Biochemist: The target is an archaeal ArnR1-like winged helix-turn-helix domain-containing protein, with this sequence: MTRDRRSKLDLYADILEAIKEKSRKTHIVYKANLNFKRCEDYLQELKDNGLIKVKAHSPLQWDVTEKGKEFLEKYDQLRDLLPR

The starting nanobody, numbered sequentially along its chain, is: QVQLQESGGGLVQAGGSLRLSCATSTHLSSGYAVAWFRQAPGKEREFVAVLYFSFDIIDYANSVKNRFTISRDNAKNTVYLQMNSLKPEDTAVYYCAAGLYIEDYRDLREYGNWGQGTQVTVSS

A model of the two together, with the target as the first chain:
């Protein structure tokens, strides 16, 4: 699907929450409804922005940084201001 | 589909240096990892080093840390393994391997493309 209706902020939040649950790429792809290419692109972007870091190499696993946790807190606060 | 060719092996005295090259038949996109594995006679093929093109990941087996350096030259479609302070224990056939979207880059089973190997012999 080339069209994803989620905003970039929604995608970041989905990926960060997936990493908190299980930090492996296969889980992140499944949980955040991505493909491998998009998943790698977003993981690189999140890493470059300091929201995640590499936790382990074999297999590759990520952790959410303190900045990433702060992002999620602010994201949740913003979402709580809007009716669903 | 990607073809790999190693070169640069040979005979070297302990303490010496060699640089191995792994030429790829085509440019490898950012989702690839290129790794070096080695196999001594009678032993299993073991991980040596990896360059994961995404995430700025470079990693080494503990036995070669601070002696070996992996790098690449994108213009030449070539990954290098600089081997310094060589020991007789480093004697092996060295293979380069490439894999796309690898999760466990130390696991040789995840690599779909392999070179033919180049012999490195370190004499005491």
């Amino acid at each position: 699907m080339t069209r994803d209706r989620r905003s970039k902020l929604d995608l970041y939040a989905d990926i960060l929450e997936a990493i908190k649950e299980k930090s492996r790429k296969t889980h992140i792809v499944y949980k955040a409804n991505l493909n491998f290419k998009r998943c790698e692109d977003y993981l690189q972007e999140l890493k470059d922005n300091g929201l995640i870091k590499v936790k382990a190499h074999s297999p590759l696993q990520w952790d959410v940084t303190e900045k990433g946790k702060e992002f999620l807190e602010k994201y949740d606060q913003l979402r709580d201001l809007l009716p669903r | 589909q990607v073809q790999l060719q190693e070169s640069g092996g040979g005979l070297v005295q302990a303490g010496g240096s060699l640089r191995l090259s792994c030429a790829t038949s085509t440019h490898l996109s950012s989702g690839y990892a290129v790794a070096w594995f080695r196999q001594a006679p009678g032993k299993e093929r073991e991980f040596v080093a990896v360059l994961y093109f995404s995430f700025d990941i470079i990693d080494y087996a503990n036995s070669v840390k601070n002696r070996f350096t992996i790098s690449r030259d994108n213009a030449k479609n070539t990954v290098y393994l600089q081997m310094n302070s060589l020991k007789p224990e480093d004697t092996a056939v060295y293979y380069c391997a490439a894999g796309l979207y690898i999760e466990d880059y130390r696991d040789l089973r995840e690599y779909g493309n392999w070179g033919q190997g180049t012999q490195v012999t370190v004499s005491s």

How does it sit?

Structural biologist: It has no reliable placement on the target. All structures and binding effects here are computed, not measured.

Biochemist: What does Y105L/R109E do in the nanobody's CDR3?

Structural biologist: It is predicted to bind far more tightly, and both edits carry forward. A defined pose appears, with L105 resting against the target's H57 and L60 and forming a backbone-to-backbone hydrogen bond with H57. E109 makes no lasting contact, but the two edits' contributions cannot be separated.

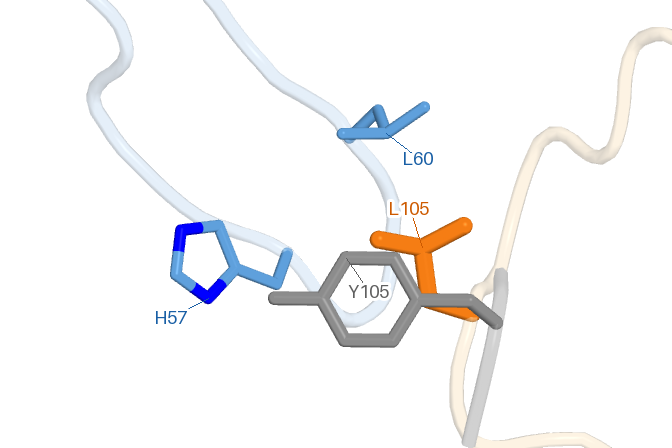
Y105L beside target H57 and L60, with the old side chain gray, the new one orange and target residues blue. Dashes in these pictures mark polar contacts in a single prediction; the description keeps to bonds found in a majority of the models.

Biochemist: And F55R/D104Q?

Structural biologist: The pair is predicted to be very harmful, leaving no dependable pose. In CDR2, F55 lies against the target's E40, L43, Q44, K47, V54 and W62, a partly greasy patch that probably resists a charge. In CDR3, D104 hydrogen-bonds to target S58. Either replacement could be responsible.

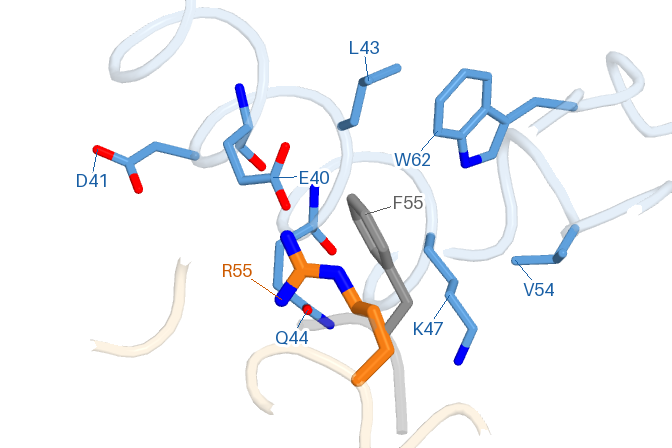
F55R laid onto the earlier pose, near target L43, V54 and W62.

Biochemist: What about I57L/Y101R?

Structural biologist: Much weaker binding is predicted, and the placement becomes uncertain. CDR2's I57 normally touches target V54 and H57, while CDR3's Y101 covers target F36, K37 and E40. Arginine might be repelled by K37, though neither edit is isolated.

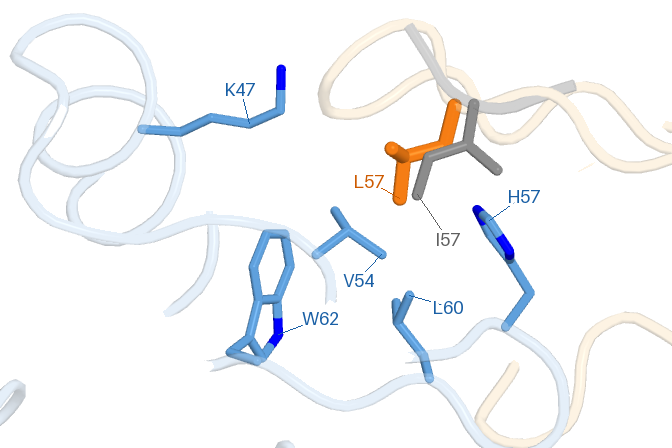
I57L near target V54, H57 and L60.

Biochemist: How does F55L fare?

Structural biologist: It is predicted to bind more weakly. Leucine retains the target's L43, Q44 and W62, including a hydrogen bond from its own backbone to Q44, but loses E40, K47 and V54. Apparently the broader ring covers this patch better.

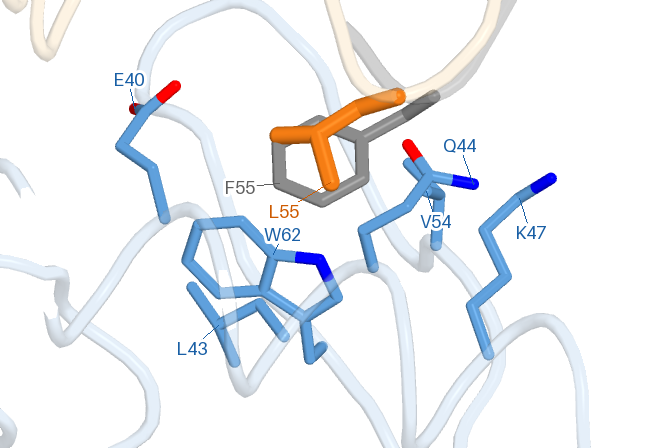
F55L among target L43, Q44, V54 and W62.

Biochemist: What happens with Y101D?

Structural biologist: It is predicted to destabilize the complex severely, and no clear pose remains. Aspartate probably cannot replace the ring's packing against target F36, and it would bring negative charge near target E40.

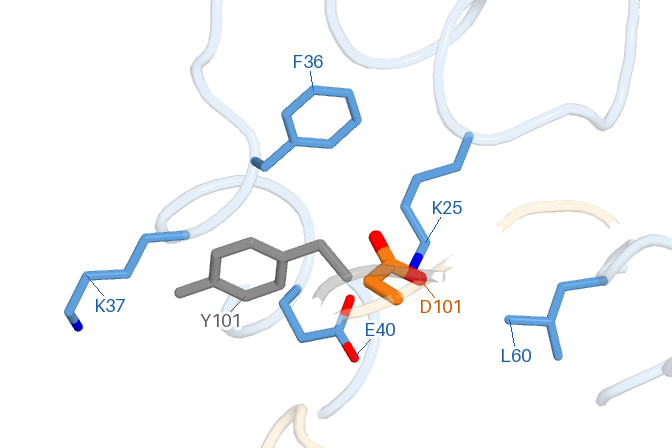
Y101D laid onto the earlier pose, near target F36, K37 and E40.

Biochemist: And I58S, in CDR2?

Structural biologist: That edit is predicted to be harmful. Both isoleucine and serine only graze target H57, so the contacts do not explain it.

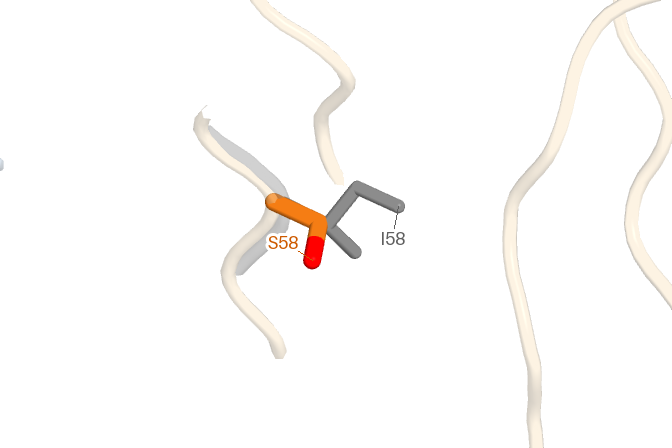
I58S, with no target residue close enough to draw.

Biochemist: What does F53W do in that loop?

Structural biologist: Tighter binding is predicted, making this the best design so far. Neither ring touches the target consistently. Tryptophan might support the loop's shape, but that is conjecture.

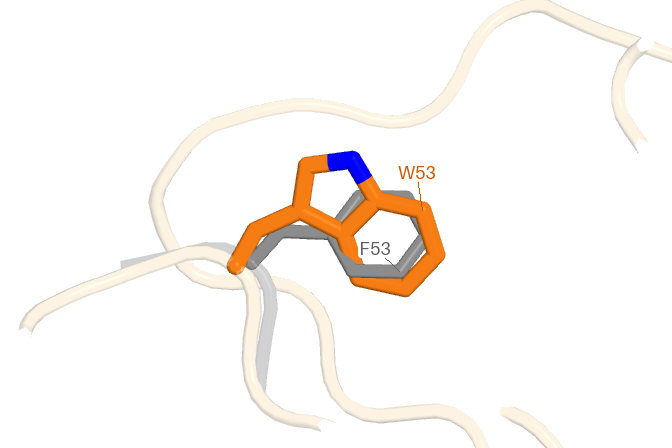
F53W, with no target residue within drawing range.

Biochemist: How about D59Q, also in CDR2?

Structural biologist: It is predicted to destabilize the complex. Glutamine still touches target H57 but loses aspartate's hydrogen bond to it, and the nanobody's L105 stops packing there too. A shorter side chain seems better placed for that bond.

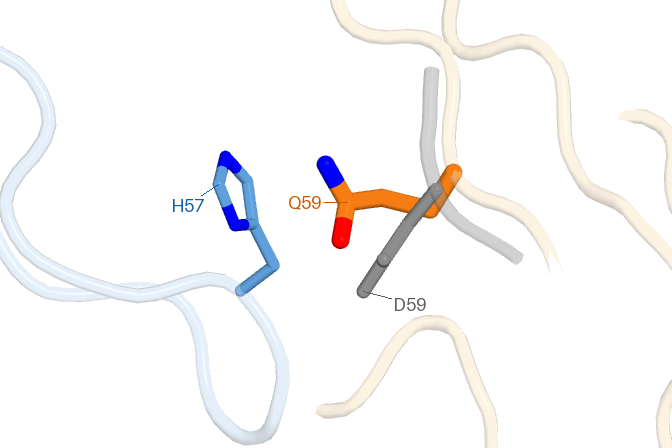
D59Q beside target H57.

Biochemist: What comes of Y101G?

Structural biologist: This design is predicted to bind far more weakly. Glycine gives up the target's F36, K37 and E40 and merely brushes K25. The nanobody's S54 also stops packing against E40, and its E103 loses a hydrogen bond to K25's backbone, suggesting that tyrosine steadies neighbouring contacts.

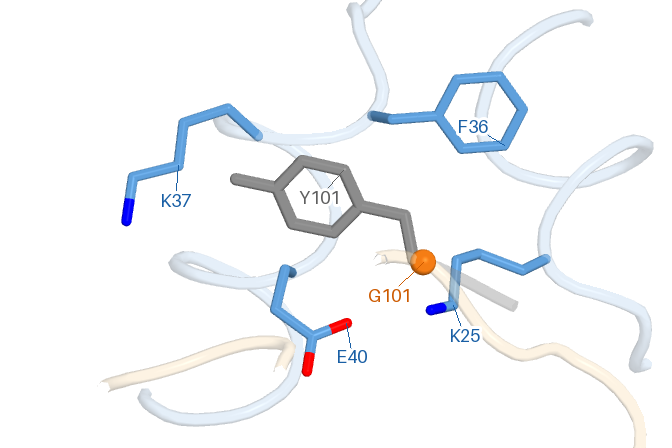
Y101G near target K25, F36, K37 and E40.

Biochemist: And I57L/Y101W?

Structural biologist: Together they are predicted to be very harmful compared with the best design so far. Yet leucine still meets target V54 and H57, and tryptophan still meets target F36, K37 and E40. The contacts reveal neither the cause nor which edit matters.

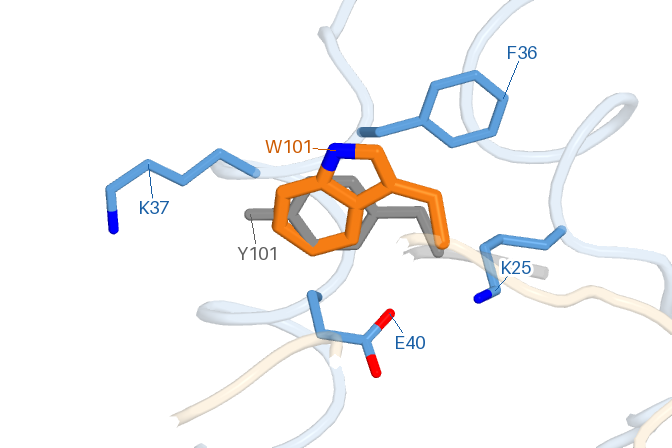
Y101W near target F36, K37 and E40.

Biochemist: What about Y52R/D59N in CDR2?

Structural biologist: A large destabilization of the complex is predicted. Y52 hydrogen-bonds to both K25 and E40 of the target. Arginine forms a salt bridge with E40 but puts positive charge beside K25, which may repel it. The nanobody's I102 and E103 lose hydrogen bonds to K25, although Y101 gains one. N59 keeps the bond to target H57, so I suspect arginine, without proof.

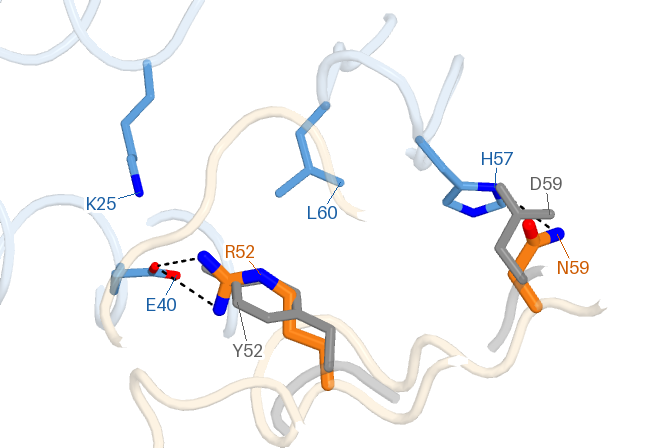
Y52R/D59N near target K25, E40, H57 and L60.

Biochemist: How does Y52H/Y101L compare?

Structural biologist: It is predicted to bind much more weakly. Histidine loses both of Y52's hydrogen bonds and scarcely reaches target E40 and L60. Leucine keeps target F36 and E40 but loses K37. Both replacements may be too short, though their effects are entangled.

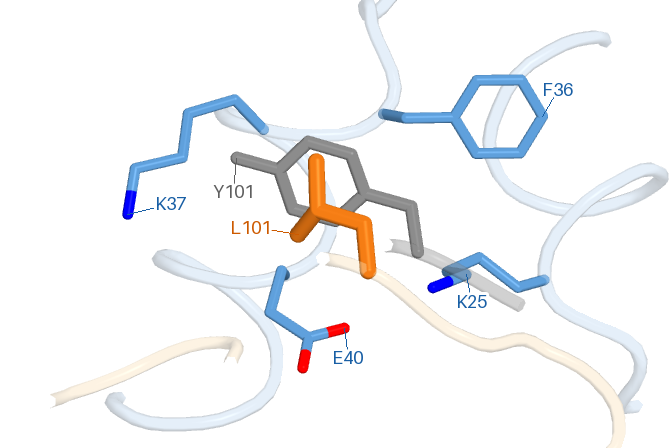
Y101L near target F36, K37 and E40.

Biochemist: And F55P?

Structural biologist: Proline is predicted to be very harmful, with no trustworthy pose. It removes the aromatic ring and constrains a backbone that hydrogen-bonds to target Q44, and either could matter.

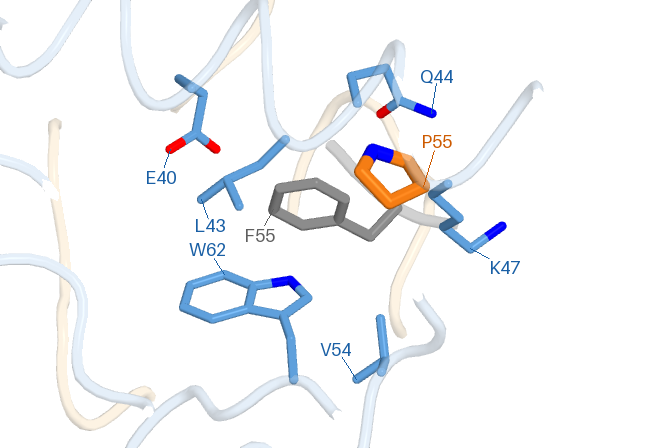
F55P laid onto the earlier pose, near target L43, Q44 and W62.

Biochemist: What does S30N do in CDR1?

Structural biologist: It is predicted to be helpful and joins the best design so far. Serine skims target E40 and D41, whereas asparagine skims Q44. Such faint contacts leave the gain unexplained.

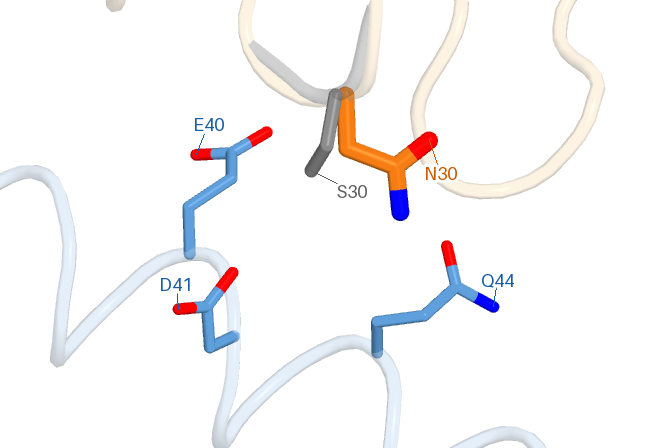
S30N near target E40, D41 and Q44.

Biochemist: What about W53L/L105F?

Structural biologist: Far weaker binding is predicted. Position 53 still has no persistent target contact. F105 touches target H57 and L60 but loses the backbone hydrogen bond to H57, while the nanobody's E103 loses side-chain contact with target T26. The bulkier ring may displace CDR3, but W53L could also contribute.

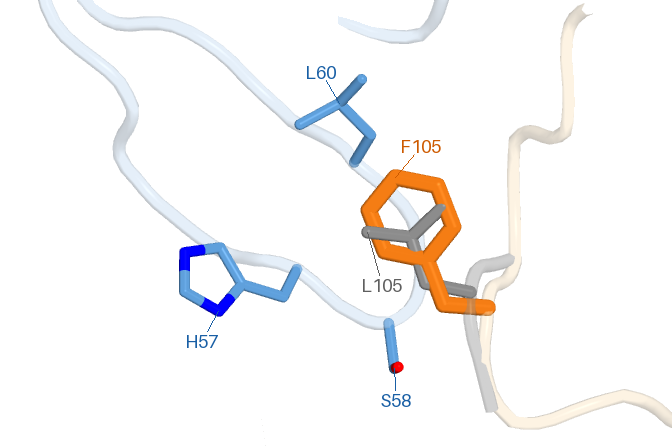
L105F near target H57, S58 and L60.

Biochemist: And L105V/R106N?

Structural biologist: These edits are predicted to destabilize the complex greatly, leaving the pose unresolved. Valine may not reach target H57 and L60 as leucine does, and asparagine may forfeit R106's packing against target S58.

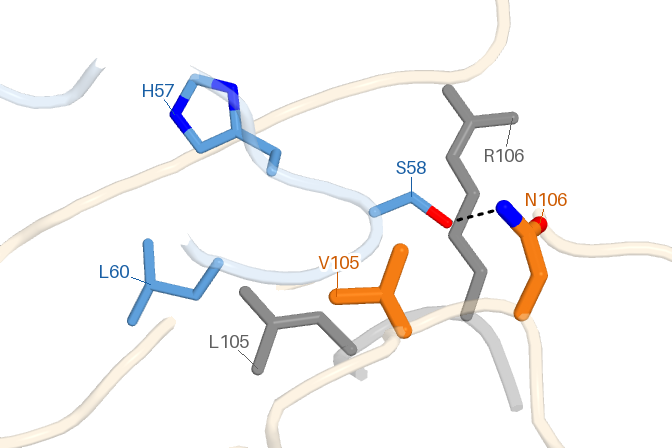
L105V/R106N near target H57, S58 and L60.

Biochemist: How does E103D/L105W fare?

Structural biologist: It is predicted to bind much more weakly, without a convincing pose. E103 forms a salt bridge with target R24 and hydrogen-bonds to target K25, T26 and L60. Aspartate keeps the charge but may fall short, while tryptophan may crowd position 105. Their effects cannot be told apart.

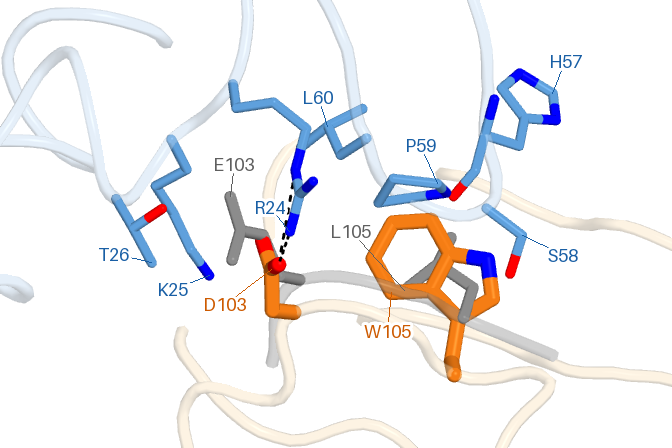
E103D/L105W near target R24, K25, T26, H57 and L60.

Biochemist: What happens with S54G in CDR2?

Structural biologist: The edit is predicted to be harmful. Glycine loses serine's hydrogen bond and packing with target E40 and only grazes Q44. A new salt bridge between the nanobody's D56 and target K47 apparently does not compensate.

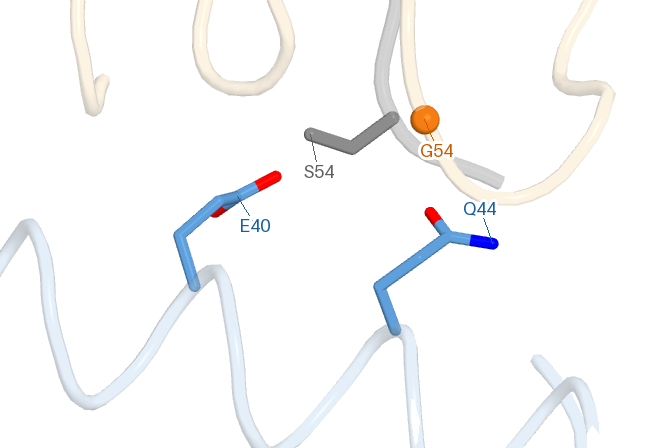
S54G near target E40 and Q44.

Biochemist: Which design is best overall?

Structural biologist: The one carrying S30N/F53W/Y105L/R109E. It has a confidently modelled interface and is predicted to bind far more tightly than the start. Its sequence is: QVQLQESGGGLVQAGGSLRLSCATSTHLSNGYAVAWFRQAPGKEREFVAVLYWSFDIIDYANSVKNRFTISRDNAKNTVYLQMNSLKPEDTAVYYCAAGLYIEDLRDLEEYGNWGQGTQVTVSS

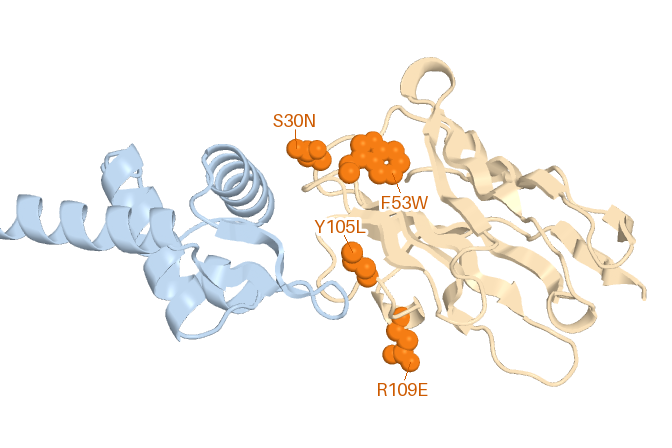
The final complex, with the target pale blue, the nanobody pale orange and side chains differing from the start as orange spheres.

Biochemist: So what does this target want from a binder?

Structural biologist: The predictions favor an interface carried by CDR2 and CDR3, with two aromatic anchors: F55 on the target's patch around L43, V54 and W62, and Y101 across its F36, K37 and E40. They also favor a hydroxyl at nanobody position 54 for target E40, and aspartate over glutamine at 59 for target H57.

Other preferences rest on contacts and paired edits, so they are less certain. The nanobody's Y52 bridges target K25 and E40, its E103 reaches target R24 and T26, and its D104 hydrogen-bonds to target S58. Its I57 and L105 supply medium-sized hydrophobic side chains around target H57. The nanobody's N30, W53 and I58 are favored despite little or no contact.

The predictions argue against shrinking or charging the aromatic anchors, against proline at 55 and, more tentatively, against positive charge beside target K25 or bulky rings at 105.